# Nanobody mutations against an IS204-family transposase

The target is a Bacteroidota transposase IS204/IS1001/IS1096/IS1165 DDE domain-containing protein, possibly just one domain of it.

Target sequence: MIAGTKADTVIAVIEKIALKQRNLVEEITLDMAGNMNLIAKKCFPNATRVTDRFHVQKLATEALQEIRIKYRWEAIDQENNAIEKAKKSKSNFESQILSNGDTLKQLLARSRYFLYKNKSRWTQNQTQRSSLLFELYPDILKAYDLTQDLRTIFEKKN

Starting nanobody, numbered sequentially along the chain: QVQLQESGGGLVQAGGSLRLSCTASGRTFIILWMGWFRQAPGKDREFVAAIDWNGGRTDNAGSVKGRFTISRDNAKNTVYLQMNSLKPEDTAVYYCAAKRGYSPDLRNGDWYWGQGTQVTVSS

Predicted structure:
Amino acid sequence: MIAGTKADTVIAVIEKIALKQRNLVEEITLDMAGNMNLIAKKCFPNATRVTDRFHVQKLATEALQEIRIKYRWEAIDQENNAIEKAKKSKSNFESQILSNGDTLKQLLARSRYFLYKNKSRWTQNQTQRSSLLFELYPDILKAYDLTQDLRTIFEKKN
Amino acid sequence: QVQLQESGGGLVQAGGSLRLSCTASGRTFIILWMGWFRQAPGKDREFVAAIDWNGGRTDNAGSVKGRFTISRDNAKNTVYLQMNSLKPEDTAVYYCAAKRGYSPDLRNGDWYWGQGTQVTVSS
Repeated sequence: MIAGTKADTVIAVIEKIALKQRNLVEEITLDMAGNMNLIAKKCFPNATRVTDRFHVQKLATEALQEIRIKYRWEAIDQENNAIEKAKKSKSNFESQILSNGDTLKQLLARSRYFLYKNKSRWTQNQTQRSSLLFELYPDILKAYDLTQDLRTIFEKKN
Repeated sequence: QVQLQESGGGLVQAGGSLRLSCTASGRTFIILWMGWFRQAPGKDREFVAAIDWNGGRTDNAGSVKGRFTISRDNAKNTVYLQMNSLKPEDTAVYYCAAKRGYSPDLRNGDWYWGQGTQVTVSS
């Protein structure tokens, strides 16, 4: 994207390419800026504008993170209740830990960033953590798969 | 997968007490709730009590509230059902149950089941 450039200047550059070749473009990806819509209409009249796909992708990813955050608060409440019960009975609280060393609340907190990534970009620790997260929280797995399916659809050419 | 082993059933007089135990083995890290169901002859299996991963939360059926207490020992992956003030209508096969992963509805959905232990309360 050419930042700070007026639409007319960008149109002039693109119009140096013959219209017959520009008409072969079937899709064009835009940000939300109005000047990019003008450029796409003028320069690629046959292309389908796809600005809505980025908005849909963002909404799907935000919904995934909202599910994770809700479950993290529930895990925090679960642990706090167990700590309170241990104090009342004058016993020691011991949090259960997963095979990777996380508690449930730590698993959910430490999963924030890798859920934005395709699984091919995960480190070994993130791969281990995601396996535990998805087995314990199938709704998170379902939402993550949807975000990745959408990414594949939106990145597909023709 | 997950295996559940119950113990502690038997015959007891009305007003008496029993303590049931259930130990989980296998892929136990996926179990966020453990509990007990019971089935009397000719009736559907019904929820009795459940306890969460760390023991912080419990849920009890209204019919056993105040008489039955569920607890757990996390180090042993074991849950206990302390049954006090037993009545003849508590006679049933009691099944240990474990719920895989997170689920908002404890009374429905998929549970792993034990083989059951008979509790008989005589008058």

All structures and binding outcomes here are computed predictions, with no experimental measurements behind them.

## The CDR loops and their helical partners

The first candidate combines I30→P and W33→Y in CDR1 with D52→S in CDR2, and predicted affinity increases sharply. I30 rests against the target's E135, whereas proline meets its L98 and L136, a more natural setting for a nonpolar ring. W33 has no lasting contact, but tyrosine hydrogen-bonds to target Q78. S52 only grazes Q78, which the aspartate lay against.

Elsewhere, binder N54 meets target A82, R57 meets Q78, and the G56 backbone bonds to N81, while binder N74 and Y102 lose some packing. No single mutation can take the credit, and all three carry forward in the new incumbent.

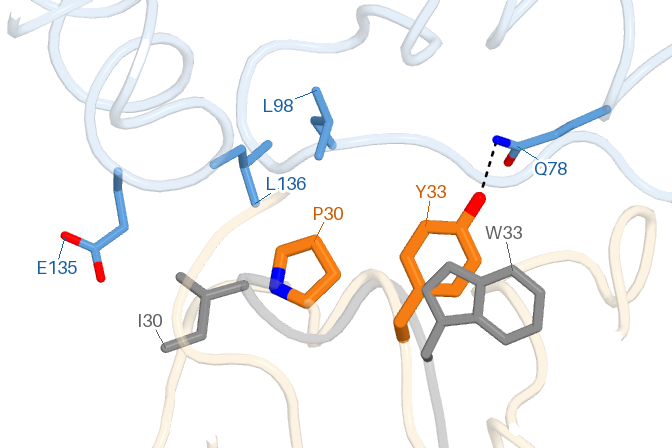
I30→P and W33→Y near target Q78, L98, E135 and L136, with old side chains gray, new ones orange and target residues blue. These views use one predicted model apiece and draw its polar contacts as dashes; the text counts only contacts that most of the models share.

Combining P30→M, N54→T and Y102→I, one in each CDR, is predicted to weaken binding severely. No reliable bound arrangement emerges. In the incumbent, Y102 lies against the target's Y71 and Y137, hydrogen-bonds to E74 and pairs backbones with L136. Isoleucine has neither the ring nor the hydroxyl, making it a plausible culprit, but the other mutations also disturb contact positions.

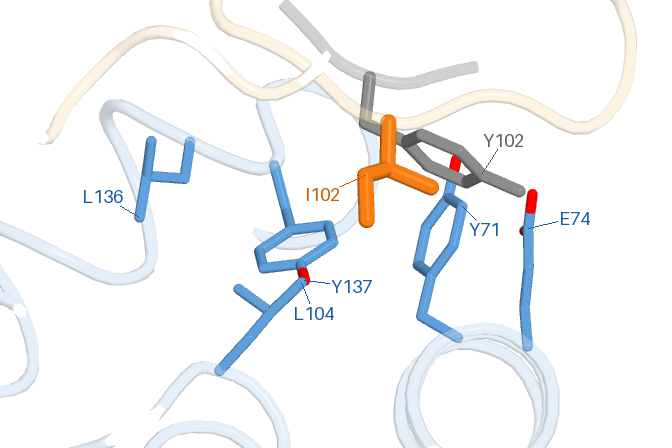
Y102→I among target Y71, E74, L104, L136 and Y137.

With R27→L in CDR1, predicted affinity decreases. Arginine forms a salt bridge with target E135, and the uncharged leucine finds no stable partner. Binder R100 takes up a bridge to E135, but L32 loses target Y137 and P104 loses Y71. The replacement charge pair apparently does not cover these losses, so R27 stays.

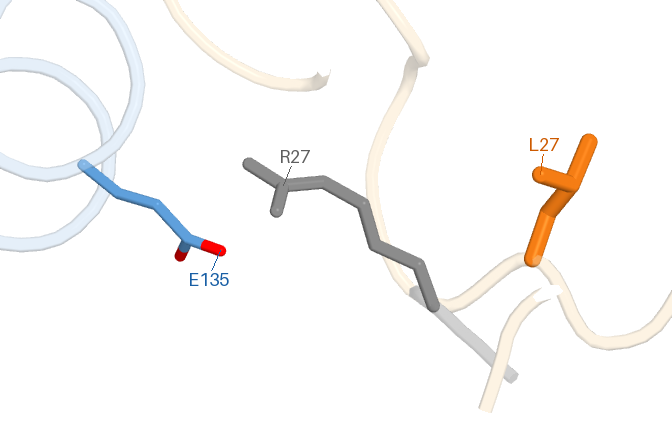
R27→L beside target E135.

## The target surface around Q78 and A82

N54→R in CDR2 gives a much lower predicted affinity. The compact asparagine sits against the target's helical A82, and with arginine the complex cannot be modelled with confidence. A long, charged side chain may be hard to accommodate so close to the helix.

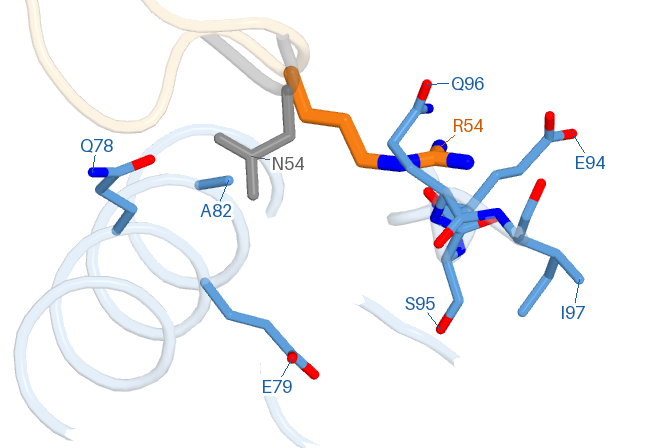
N54→R laid onto the incumbent's pose, near target Q78, E79, A82 and Q96.

The next candidate, Y33→H, is predicted to weaken binding greatly. Tyrosine's hydrogen bond to target Q78 is at stake, and the variant has no dependable pose. Histidine is also aromatic and can hydrogen-bond, but its shorter reach may leave Q78 too far away.

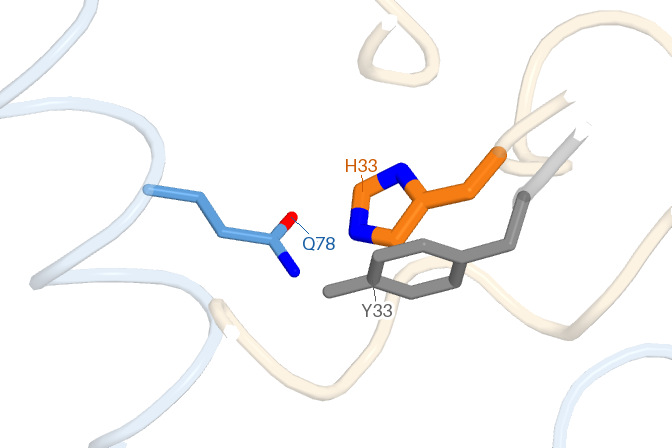
Y33→H next to target Q78.

For Y33→Q, predicted affinity falls steeply too, again without a trustworthy complex. Glutamine could in principle bond to target Q78, but it is shorter and more flexible than tyrosine. Together, these variants suggest that the position needs a polar group held at the right distance by a rigid ring.

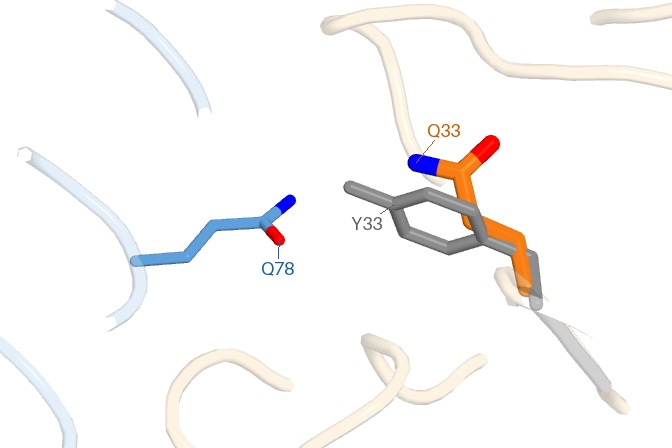
Y33→Q next to target Q78.

## CDR3 and CDR1 around target L136

G101→Y in CDR3 lowers predicted affinity. Glycine only brushes the target's E135, L136 and P138, while tyrosine settles against L136 and P138, and binder R100 gains a salt bridge to E135. However, F29 loses target E135, L32 loses Y137 and P104 loses Y71. The added bulk seems to buy local contact at the expense of the surrounding fit.

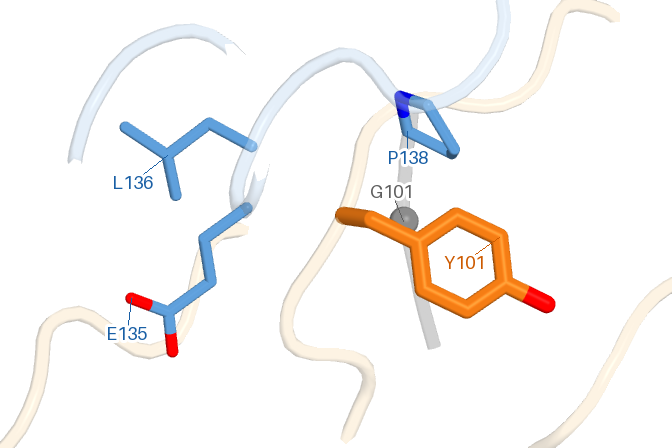
G101→Y beside target E135, L136 and P138.

Predicted affinity is far lower with Y102→N, and the binder's placement becomes uncertain. Asparagine keeps hydrogen-bonding ability, but it offers no broad ring to target Y71 and Y137 and probably cannot reach E74 in the same way. This isolated mutation supports a central role for the tyrosine.

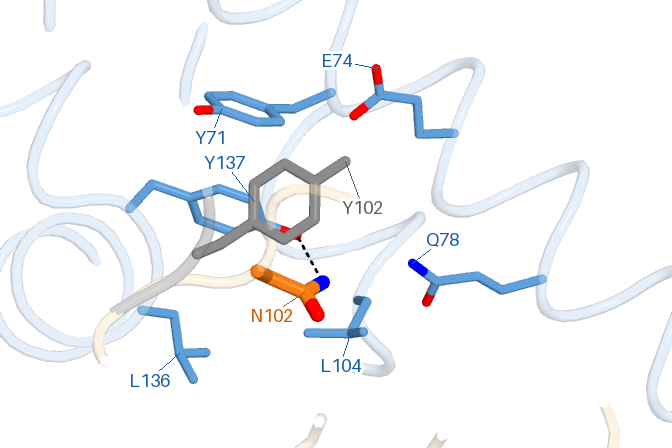
Y102→N among target Y71, E74, L136 and Y137.

Back in CDR1, P30→K is predicted to weaken binding drastically. Proline nestles against target L98 and L136, whereas the lysine variant yields no convincing pose. A charge probably suits these leucines poorly, and the loop also loses proline's backbone restraint.

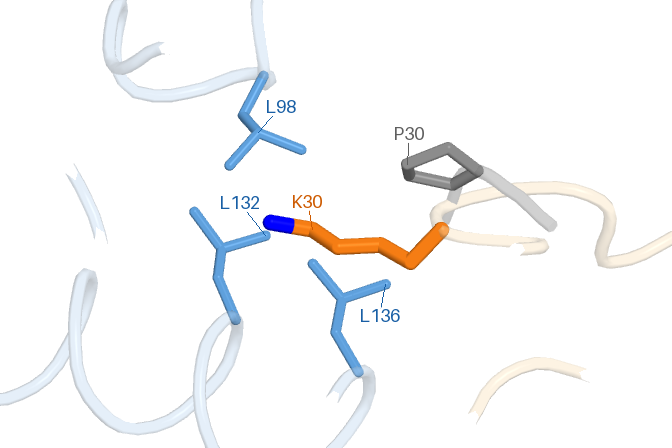
P30→K laid onto the incumbent's pose, near target L98, L132 and L136.

G101→I brings a large decrease in predicted affinity and leaves the binding mode unresolved. Glycine lies close to the target's E135, L136 and P138, immediately before the binder's Y102. Both isoleucine and tyrosine fare worse here, suggesting a need for little bulk or for glycine's backbone freedom. Branching close to the backbone may make isoleucine especially awkward.

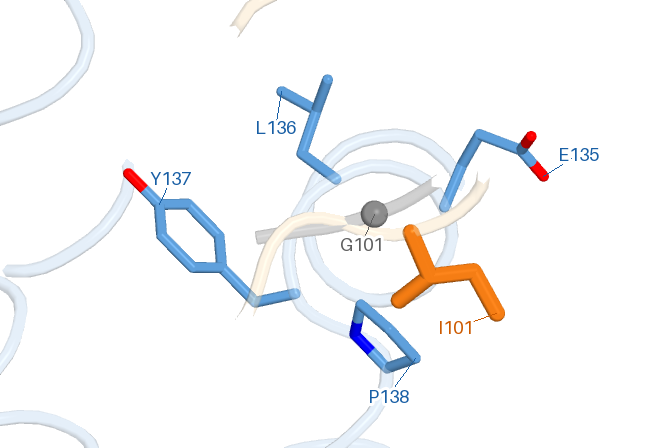
G101→I laid onto the incumbent's pose, beside target E135, L136, Y137 and P138.

## CDR2 and CDR3 along the Y71–K85 helix

With N54→D, predicted affinity drops heavily. Aspartate is nearly the same shape as the asparagine that touches target A82, yet no credible complex results. Size alone therefore cannot explain this position. Since arginine also fares badly, a neutral amide may suit it better than either charge.

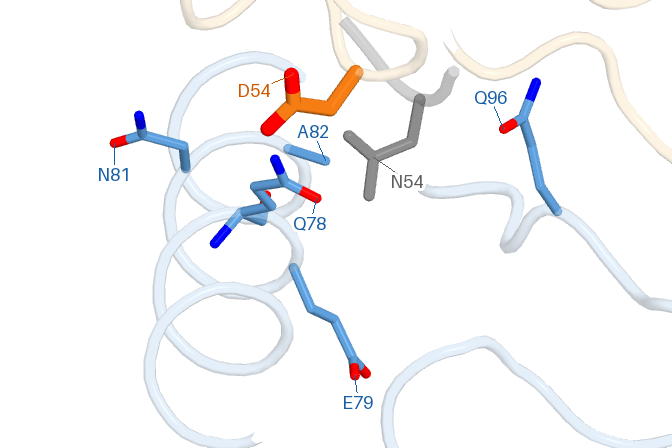
N54→D near target Q78, E79, N81, A82 and Q96.

P104→N in CDR3 is predicted to make binding much weaker. Proline lies against target Y71, and the asparagine variant cannot be placed reliably. The mutation removes both a nonpolar surface and a backbone constraint that may help position the binder's Y102.

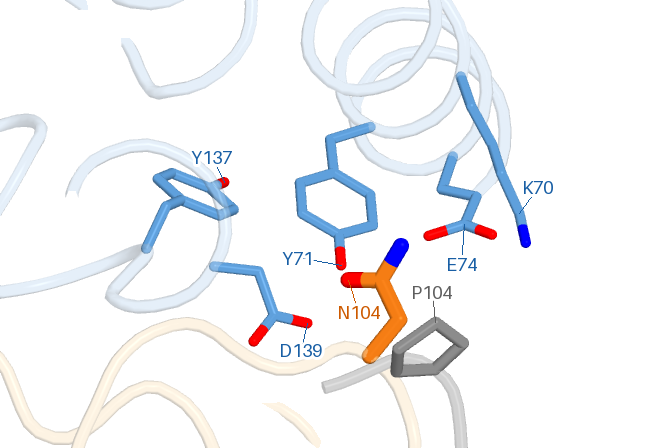
P104→N laid onto the incumbent's pose, near target K70, Y71 and E74.

A candidate carrying S52→T, G56→W and R57→T, all in CDR2, has far lower predicted affinity and no well-defined pose. In the incumbent, S52 skims target Q78, the G56 backbone bonds to N81, and R57 leans on Q78. Tryptophan could crowd the helix or distort a turn that depends on glycine, though its effect cannot be separated from those of the threonines.

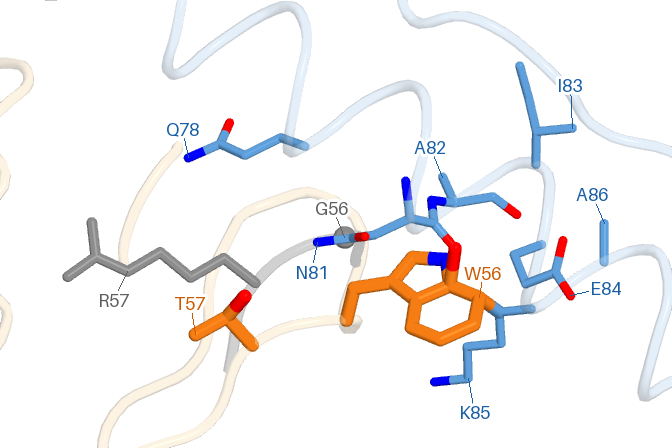
G56→W and R57→T beside target Q78, N81, A82 and K85.

Predicted affinity decreases sharply with P104→W. Tryptophan keeps proline's contact with target Y71 and adds K70, while binder Y102 regains packing on E74. Meanwhile P30 loses target L136 and L32 loses Y137. These shifts do not readily explain so large a drop. As asparagine also does poorly, proline's influence on loop shape may be what counts.

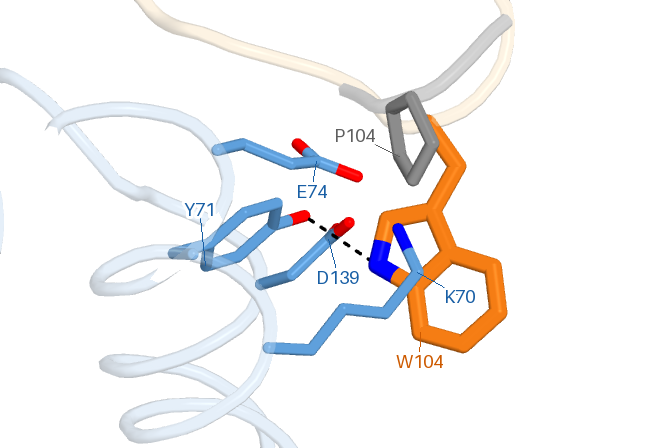
P104→W near target K70, Y71, E74 and D139.

R57→H in CDR2 is predicted to strengthen binding. Both side chains rest on target Q78, so the contacts do not explain the gain. A compact, mostly neutral ring may be easier to hold in place than a long, charged arginine. H57 becomes part of the incumbent.

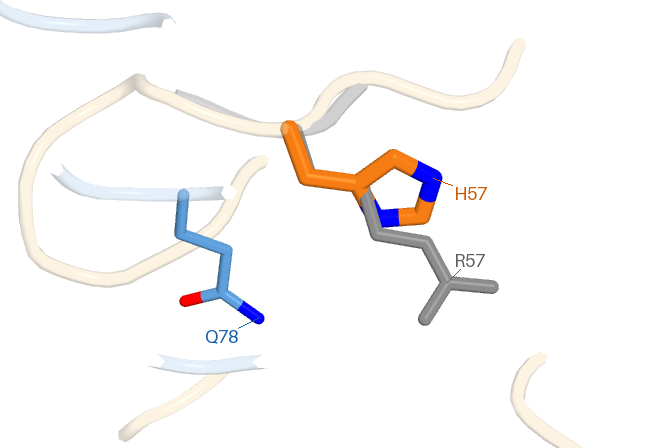
R57→H against target Q78.

Together, G56→S, G101→K and Y102→I reduce predicted affinity greatly, leaving no reliable model of the complex. They alter the glycine whose backbone bonds to target N81, the glycine beside L136, and the tyrosine between Y71 and Y137. Earlier single mutations show that binder positions 101 and 102 are sensitive, so this result says little about S56 itself.

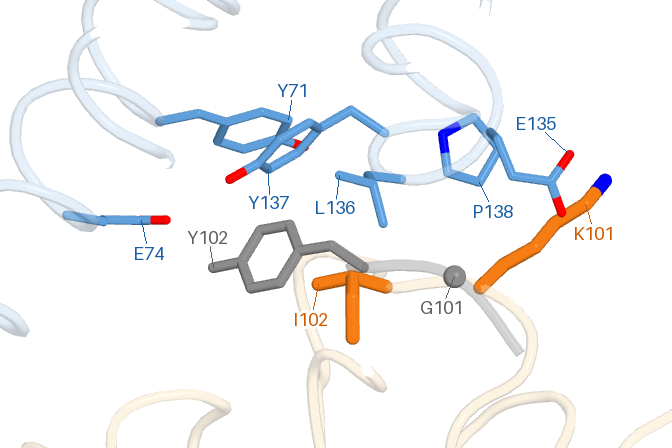
Y102→I and G101→K laid onto the incumbent's pose, near target Y71, E74, L136 and Y137.

For T58→S in CDR2, predicted affinity is higher. Threonine makes only glancing contact with target K85, while serine hydrogen-bonds to it. Dropping the methyl group may free the hydroxyl to face the lysine. Binder N54 also gains packing on target Q96, and Y102 on E74, although P30 loses L136, L32 loses Y137 and P104 loses Y71. The incumbent now includes S58.

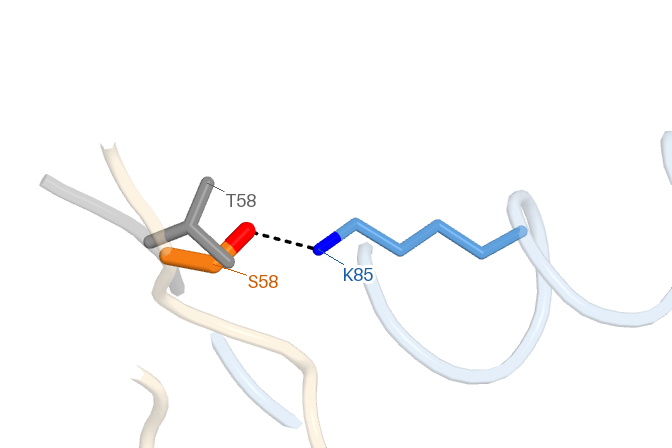
T58→S beside target K85.

## CDR1 at target L132 and E135

F29→L leaves predicted affinity essentially unchanged. Phenylalanine covers target L132 and E135, while the smaller leucine keeps only E135. Binder P30 recovers target L136, and R27 loses its salt bridge to E135. These changes may roughly cancel, and they suggest that this bridge is not indispensable. F29 is retained.

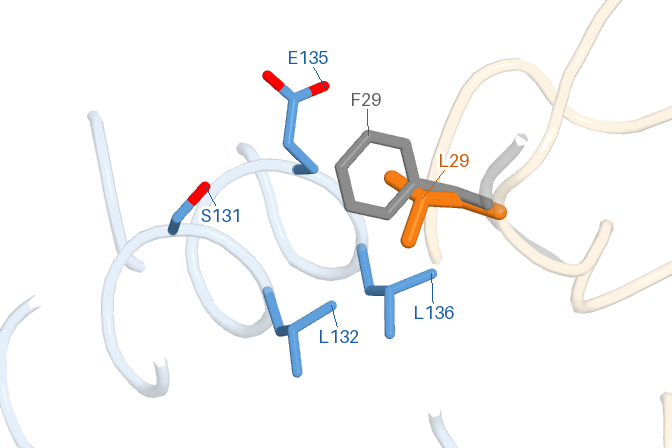
F29→L near target S131, L132, E135 and L136.

## The interface as a whole

The best design carries I30→P, W33→Y, D52→S, R57→H and T58→S. Its modelled interface is confident, and its predicted affinity is much higher than that of the starting nanobody.

Final sequence: QVQLQESGGGLVQAGGSLRLSCTASGRTFPILYMGWFRQAPGKDREFVAAISWNGGHSDNAGSVKGRFTISRDNAKNTVYLQMNSLKPEDTAVYYCAAKRGYSPDLRNGDWYWGQGTQVTVSS

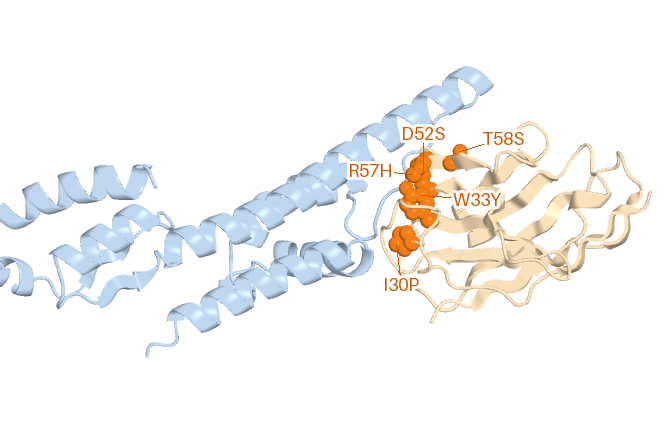
The final complex, with the target pale blue, the binder pale orange and side chains that differ from the start shown as orange spheres.

The predictions favor tyrosine at binder positions 33 and 102. Y33 reaches the target's Q78, while Y102 fits against Y71 and Y137 and hydrogen-bonds to E74. The target's L98, L104, L132 and L136 are covered by nonpolar side chains from F29, P30, L32 and W53, though L32 and W53 remain untested and leucine is tolerated at 29. Arginine is preferred to leucine at 27, opposite target E135.

In CDR2, the models favor compact polar residues: asparagine at 54, histidine at 57 against target Q78, and serine at 58 for K85. The backbones of binder G55 and G56 bond to target K85 and N81, and framework N74 bonds to Q96.

On the same predictions, avoid a charge at binder position 54, lysine at 30, shorter polar substitutes for either tyrosine, bulk at G101 and replacement of P104. Larger side chains at 101 and 104 can touch more of the target and still lower predicted affinity.